# Fitting a nanobody to a pentapeptide repeat protein

The target is a pentapeptide repeat-containing protein from Gammaproteobacteria, or possibly one domain of it. The site is a stretch of loops near its N-terminus, with a mix of hydrophobic, polar and charged residues.

Target sequence: MYGQGANFENADLSAAYLEFARLSGAKLHGAKLQAADLEMTWLSKADLKGASLADAKLQEAKLGESNLENADLRGTRQHYSNFQDSNMEGCQGCPQTWK

Starting nanobody: QVQLQESGGGLVQPGGSLRLSCAASGFTLSNYRMYWVRQAPEKGLEWVSTIKGGDGSTYYKESVKGRFTVSRDNAKNTLYLQMNSLKPEDAAQYYCATTSKPGLGYGLAYRGQGTQVTVSS

In silico complex, binder last:
């Protein structure tokens, strides 16, 4: 399981510089990512349930198949990001699937 | 195999200084983004600092800017965190980490066992 499933549950990653980070499959349940730089970050299949990403930079981020249930993405920059097949139940500020 | 080993923690008074080390093996540290993170009792991990591979650009959590300096010694394959003007809120277990390395796939942060920093009067 190296490279997958890193445990960041409830982590304080607010304002963190994480551009280009490879976090696919990471456990980010409840994590604080407000204002974080997540540009071009690989978050495919990540668990972001209840995470706060308010005002984060998500341009070109790869969030396919992630769990964004009850996450807060208000104020995020999302140009060219990928949310294919993500669970967005209860998410605030997630892209409409058909925008 | 990839290993990271932190050291240099200890007990200091407020305003004191410590230098943490992170010895890396199994990969060339200067080619990868490296991170310092910390964890206080009853709290989750907290991002502290990033140093980029290559040019070595550095980024800091706002509360540590001007007090902490991340650096590396490529000959020793070792990452450092110089911590000055330490405050009680800096007390934590400190870990170095990386989130990418060729040949290991995607999405895993590697970190060592950590080193404890205690700040008390």
């Amino acid at each position: 399981m190296y490279g997958q499933g890193a445990n960041f549950e409830n982590a304080d990653l607010s304002a963190a510089y994480l551009e280009f980070a490879r976090l696919s499959g990471a456990k980010l349940h409840g994590a604080k990512l407000q204002a974080a730089d997540l540009e071009m970050t690989w978050l495919s299949k990540a668990d972001l349930k209840g995470a706060s990403l308010a005002d984060a930079k998500l341009q070109e981020a790869k969030l396919g198949e992630s769990n964004l249930e009850n996450a807060d993405l208000r104020g995020t920059r999302q140009h060219y990001s990928n949310f294919q097949d993500s669970n967005m139940e209860g998410c605030q500020g997630c892209p409409q699937t058909w925008k | 195999q990839v290993q990271l080993q932190e050291s240099g923690g200890g007990l200091v008074q407020p305003g004191g200084s410590l230098r943490l080390s992170c010895a890396a093996s199994g990969f060339t540290l200067s080619n990868y983004r490296m991170y310092w993170v910390r964890q206080a009792p009853e709290k989750g991990l907290e991002w502290v600092s990033t140093i980029k591979g290559g040019d070595g650009s550095t980024y800091y959590k706002e509360s540590v800017k001007g007090r902490f300096t991340v650096s590396r010694d490529n000959a020793k394959n070792t990452l450092y965190l110089q911590m000055n003007s330490l405050k009680p809120e800096d007390a934590a277990q400190y870990y170095c980490a990386t989130t990418s390395k060729p040949g290991l796939g995607y999405g895993l942060a590697y970190r060592g066992q950590g080193t404890q920093v205690t700040v008390s009067s």

Nothing here has been tested in a lab; the structures and the outcomes all come from computation. Residues are numbered sequentially along each chain, without an antibody numbering scheme.

In the starting model, the nanobody's framework lies against the target around Asp12. Of its three variable loops, CDR1 meets target Leu18 to Phe20, CDR2 gathers around target Tyr17, and CDR3 reaches the target's N-terminus, Phe8, Arg22 and Leu23. Each variant is built from the best design so far and compared with it.

## CDR3 and CDR1, from target Leu18 to Leu23

G107R is strongly disfavored by the calculation. Gly107, in CDR3, forms a backbone-to-backbone hydrogen bond with target Arg22, while the arginine variant cannot be placed reliably on the target. Such a close approach between main chains may leave no room for a long side chain, especially one bringing positive charge toward another arginine.

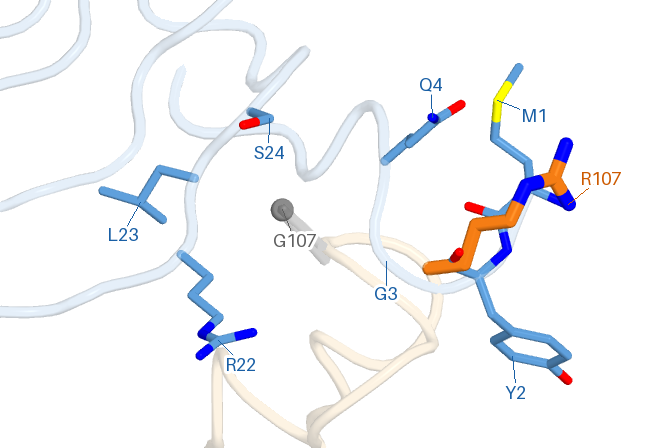
G107R overlaid on the earlier pose near target Gln4, Arg22 and Leu23, with the old residue in gray, the new one in orange and the target in blue. Each close-up shows one of several predicted models, with close polar atoms joined by dashes; a bond that most other predictions lack is treated as absent in the text.

The calculation also strongly disfavors Y35F/Y106W. Tyr35 in CDR1 rests on target Leu18, and Tyr106 in CDR3 lies against target Arg22 and Trp42 while its backbone bonds to that of target Gln4. The variant has no dependable pose. Both positions stay aromatic, but the lost hydroxyl, the larger ring or both could be responsible.

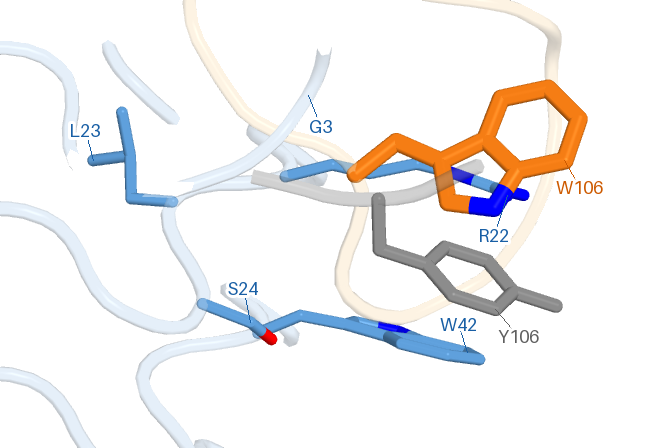
Y106W overlaid on the earlier pose, with target Arg22, Ser24 and Trp42.

T99F is favored and becomes the best design so far. Thr99, at the base of CDR3, contacts target Leu23. Phenylalanine keeps that contact, extends to target Phe8, Leu18 and Ala21, and adds a backbone hydrogen bond with target Arg22. The ring probably covers a hydrophobic patch that the small, polar threonine leaves mostly open.

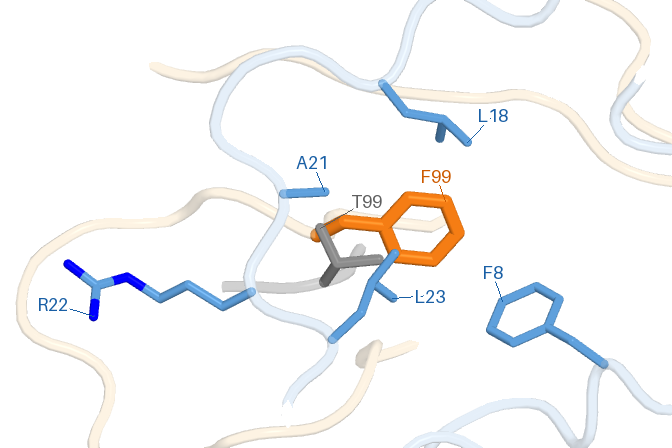
T99F among target Phe8, Leu18, Ala21, Arg22 and Leu23.

## Around target Tyr17 and Leu18

With Phe99 in place, T50V is disfavored. Thr50 in CDR2 sits against target Tyr17 and hydrogen bonds to its backbone, whereas valine only grazes it. Elsewhere, Tyr35 and Trp47 gain hydrogen bonds to the target backbone, Lys52 gains a salt bridge with target Glu19, and Arg33 loses its packing against target Phe20. Valine is nearly threonine's shape with a methyl in place of the hydroxyl, so that hydroxyl seems to be worth more than the new contacts.

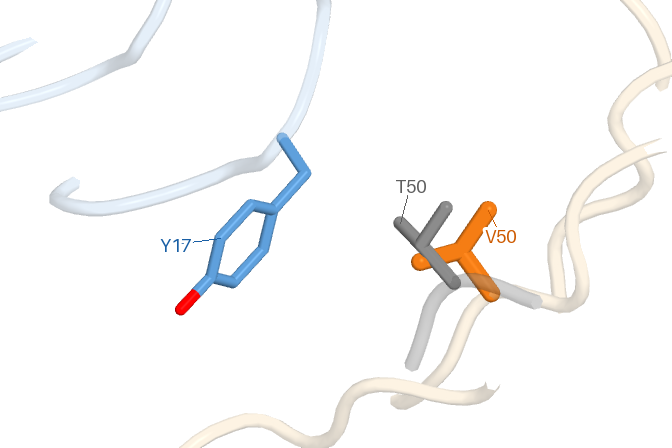
T50V beside target Tyr17.

Y59M/F99Y is heavily disfavored. Before the change, Tyr59 in CDR2 leans on target Tyr17 and Phe99 covers the hydrophobic patch; afterward, the nanobody's placement is uncertain. Burying a hydroxyl among nonpolar residues could be costly, as could removing the ring beside target Tyr17, and this variant cannot separate the two.

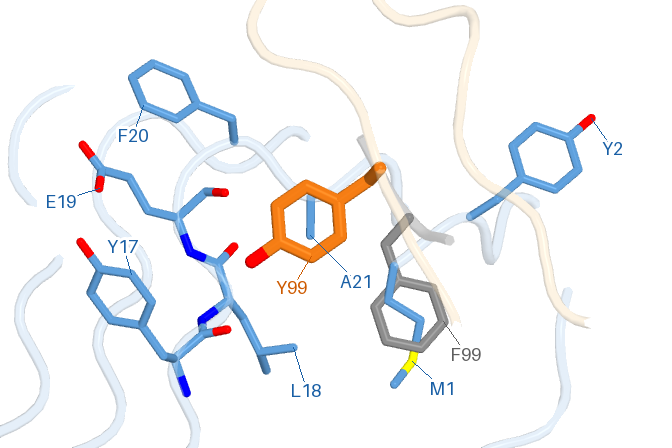
F99Y, shown with target Tyr17, Leu18, Phe20 and Ala21.

## The CDR3 rim and CDR2

The calculation favors K101D/G105E, and both substitutions are carried forward. Position 101 just brushes target Arg22 as either lysine or aspartate, while position 105 trades a faint contact with target Tyr2 for one with target Trp42. Nearby, Leu108 settles against target Gly3. A more negative CDR3 may suit the positive charge of target Arg22, but such light contacts explain little, and neither substitution can take the credit alone.

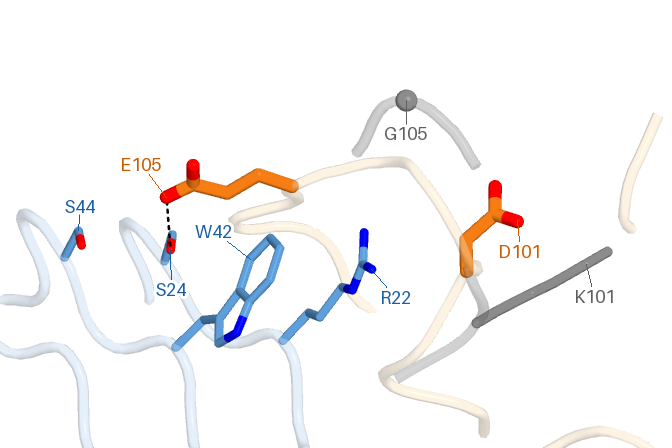
K101D/G105E near target Arg22 and Trp42, with the earlier nanobody overlaid on the new pose.

L108D is disfavored. Leucine's packing against target Gly3 dwindles to a light touch with aspartate. Although Leu104 picks up target Arg22, Phe99 loses both its contact with target Leu18 and its backbone bond to target Arg22. A charge here appears to disturb how the rest of the loop sits.

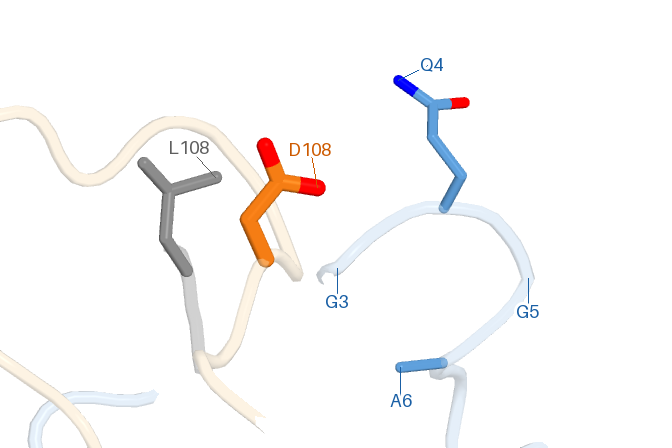
L108D alongside target Gly3 to Ala6.

Y59R/E105Y is also disfavored by the calculation. Arginine still lies against target Tyr17, as Tyr59 did, but Tyr105 finds no stable partner where glutamate skimmed target Trp42. Leu108 also comes away from target Gly3. The cost could come from the lost ring at 59, the changed CDR3 or the shift toward positive charge.

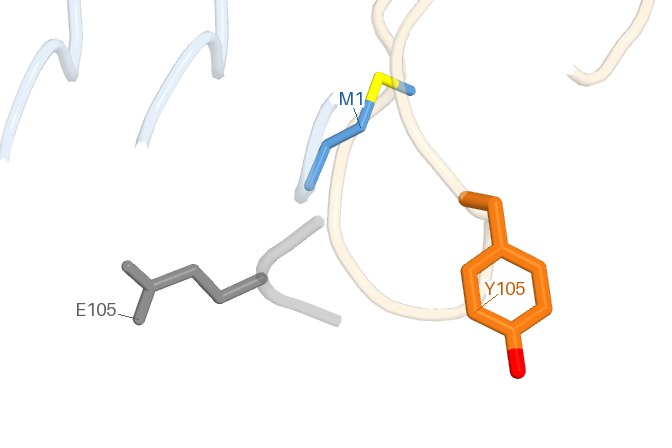
E105Y and target Met1, with the earlier nanobody overlaid on the new pose.

Y110L makes essentially no difference and is not kept. Tyr110 by now makes only glancing contact with target Tyr2, and leucine makes no lasting contact at all. Tyr106 gains packing against target Tyr2 while Leu108 loses target Gly3. Position 110 looks peripheral enough to do without its ring.

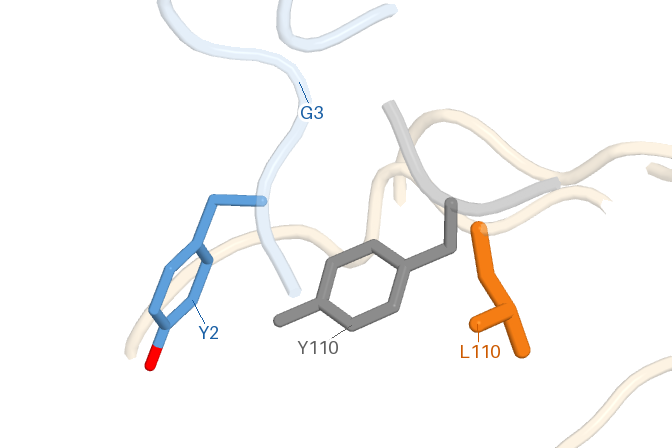
Y110L with target Tyr2 and Gly3.

## CDR1 and CDR2 along target Tyr17 to Phe20

R33N is favored by the calculation and joins the best design so far. In the preceding design, Arg33 in CDR1 hydrogen bonds to the backbone of target Glu19, forms a salt bridge with its side chain and rests on target Phe20. Asparagine retains only the hydrogen bond, and Trp47 loses its packing against target Tyr17. The contacts therefore do not explain the gain, though a shorter side chain might make the same bond while giving up less freedom of motion.

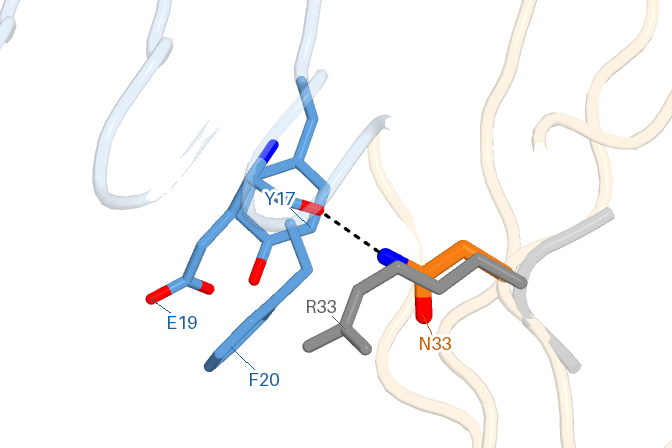
R33N next to target Tyr17, Glu19 and Phe20.

Y35L/T50V is disfavored by a wide margin. It replaces the ring against target Leu18 and the hydroxyl that bonds to the backbone of target Tyr17, and no trustworthy pose results. T50V was already unfavorable alone in an earlier design, so leucine's share of the loss is unclear.

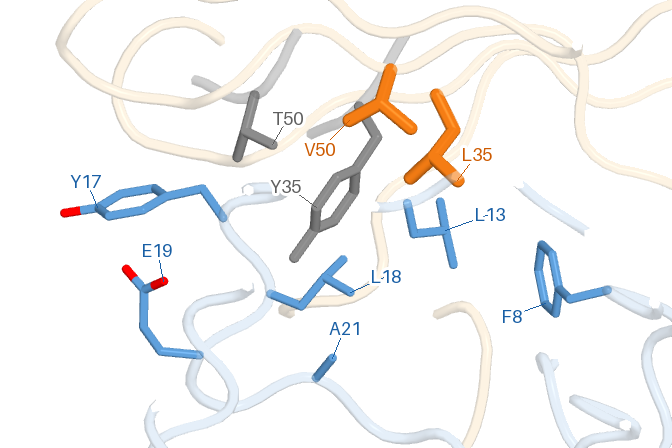
Y35L/T50V with target Phe8, Tyr17 and Leu18.

## The middle of CDR3

E105G/Y106H is neither favored nor disfavored, so the best design so far stands. Position 105 has no consistent target contact with either residue. Tyr106, well packed in the starting model, now only grazes target Ser24, and histidine similarly grazes target Arg22. Neither side chain seems to contribute much in this setting.

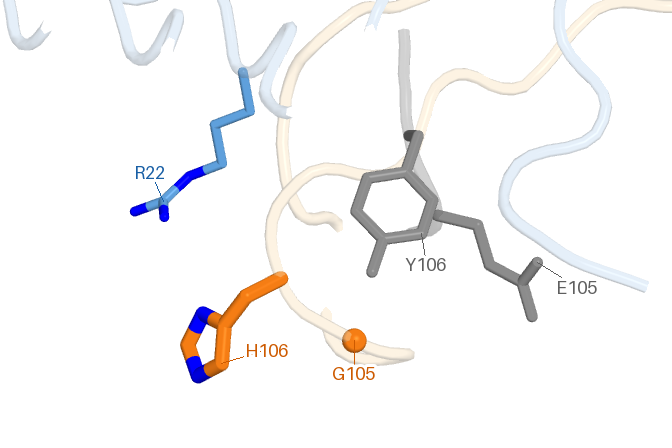
E105G/Y106H near target Arg22, with the earlier nanobody overlaid on the new pose.

The calculation is just as indifferent to Y106G, which is not carried forward. In place of tyrosine's faint contact with target Ser24, glycine lightly touches target Gly3, Gln4 and Arg22 to Ser24. Removing the entire side chain at no apparent cost is good evidence that this design does not depend on it.

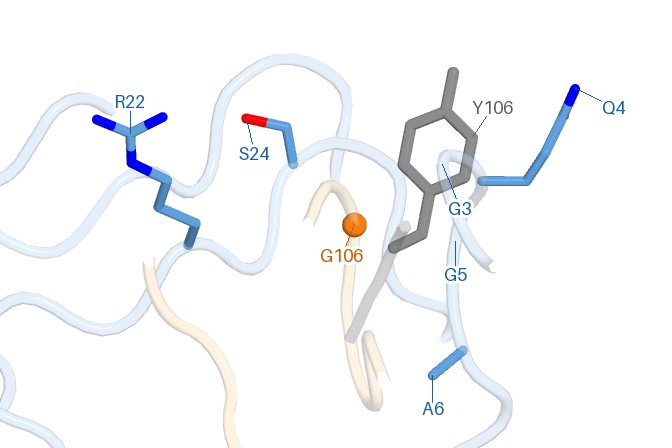
Y106G with target Gly3, Gln4, Arg22 and Ser24.

## Across the three CDRs

Y35V is disfavored. Tyrosine packs against target Leu18, but valine has no sustained contact with the target. This substitution isolates position 35 and suggests that being hydrophobic is not sufficient there: the side chain probably needs tyrosine's reach, and perhaps its hydroxyl.

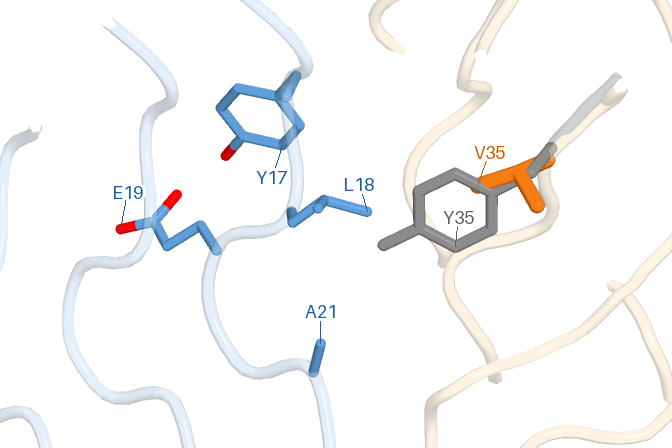
Y35V with target Tyr17, Leu18, Glu19 and Ala21.

The calculation strongly disfavors Y59P/L108F. Proline preserves the contact with target Tyr17, and phenylalanine reaches target Gln4 where Leu108 no longer has a stable partner. Trp47 also regains target Tyr17, and Lys52 forms a salt bridge with target Glu19. These contacts do not account for the drop. Proline may strain the strand at the end of CDR2, but its effect cannot be separated from that of Phe108.

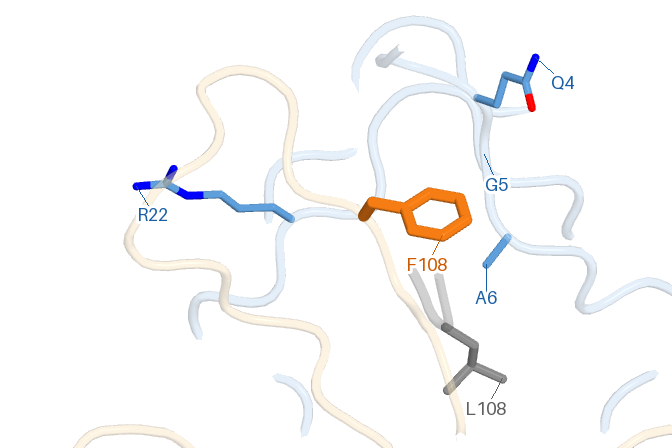
L108F near target Gln4, Gly5 and Arg22, with the earlier nanobody overlaid on the new pose.

T50I/Y59V is sharply disfavored as well. Thr50 and Tyr59 both press against target Tyr17, and with both replaced the complex has no reliable arrangement. Branched hydrocarbon side chains offer neither threonine's hydrogen bond nor tyrosine's flat face, and either loss may matter.

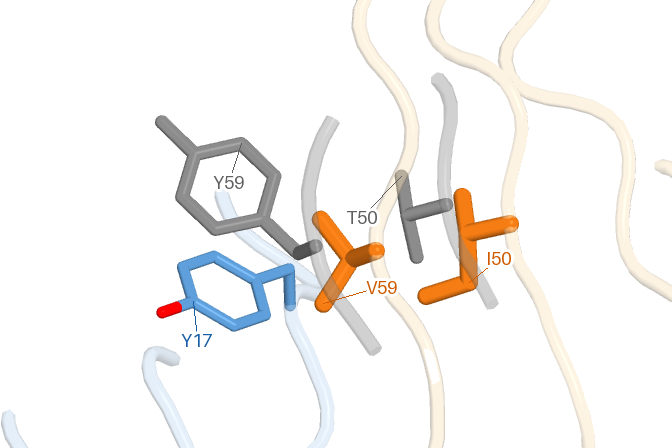
T50I/Y59V with target Tyr17.

D101N/Y106T comes out about even and is set aside. Asparagine brushes target Arg22 as aspartate did, and threonine gives up tyrosine's marginal contact with target Ser24. A negative charge at 101 thus appears dispensable, which argues against a specific pairing with target Arg22 as the reason K101D/G105E was favored.

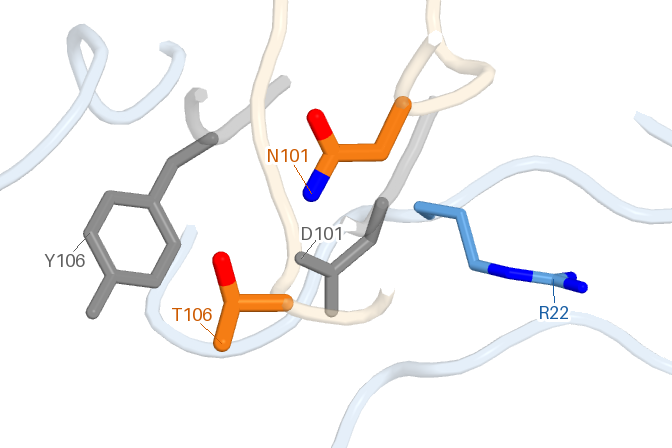
D101N/Y106T near target Arg22, with the earlier nanobody overlaid on the new pose.

N33L/Y35R is strongly disfavored by the calculation. Asn33 bonds to the backbone of target Glu19 and Tyr35 rests on target Leu18, whereas the variant cannot be positioned with confidence. Leucine's side chain cannot hydrogen bond, and arginine brings a charge to a nonpolar contact, so either could be a poor match.

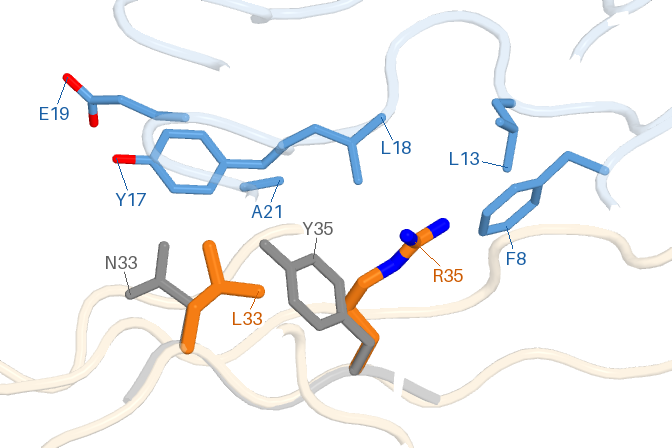
N33L/Y35R overlaid on the earlier pose, with target Tyr17, Leu18 and Glu19.

## The whole interface

The best design overall carries R33N/T99F/K101D/G105E. The calculation favors it strongly over the start, and its interface is predicted with confidence.

Final nanobody: QVQLQESGGGLVQPGGSLRLSCAASGFTLSNYNMYWVRQAPEKGLEWVSTIKGGDGSTYYKESVKGRFTVSRDNAKNTLYLQMNSLKPEDAAQYYCATFSDPGLEYGLAYRGQGTQVTVSS

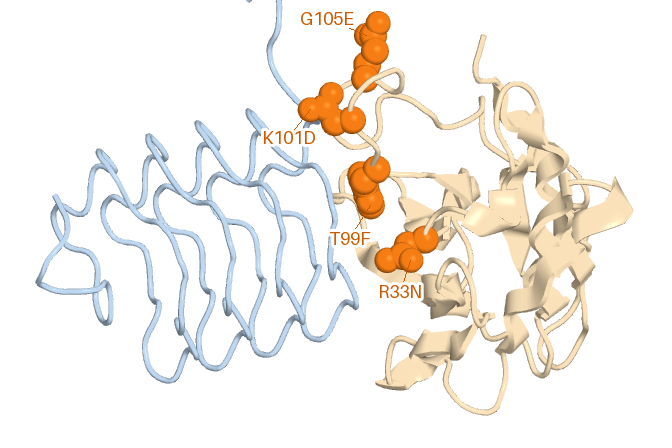
The final complex, with the target in pale blue, the nanobody in pale orange and the side chains that differ from the start as orange spheres.

In the model, the framework supplies much of the contact. Leu45 and Trp47 form backbone hydrogen bonds with target Asp12 and pack against nearby nonpolar residues. Lys61 makes a salt bridge to the same aspartate, while Glu46 sits close to it despite their like charges. These positions were never varied, nor was Lys52 beside target Tyr17, so their preferences are unknown.

Among the positions tested, the predictions favor phenylalanine at 99 for the target's patch of Phe8, Leu18, Ala21 and Leu23, and tyrosine at 35 to reach target Leu18. They prefer small polar side chains that bond to the target backbone: asparagine at 33 and threonine at 50. Tyrosine at 59 also looks worth keeping, although every replacement came with a second substitution. In CDR3, Asp101 and Glu105 are favored as a pair over the starting residues, yet positions 101, 105, 106 and 110 all tolerate some change.

The predictions weigh against arginine in place of Gly107, aspartate in place of Leu108, a short side chain at 35 and a purely hydrophobic one at 50. The binder they favor covers this target's nonpolar surface with aromatic rings and meets its exposed backbone with compact hydrogen-bonding groups.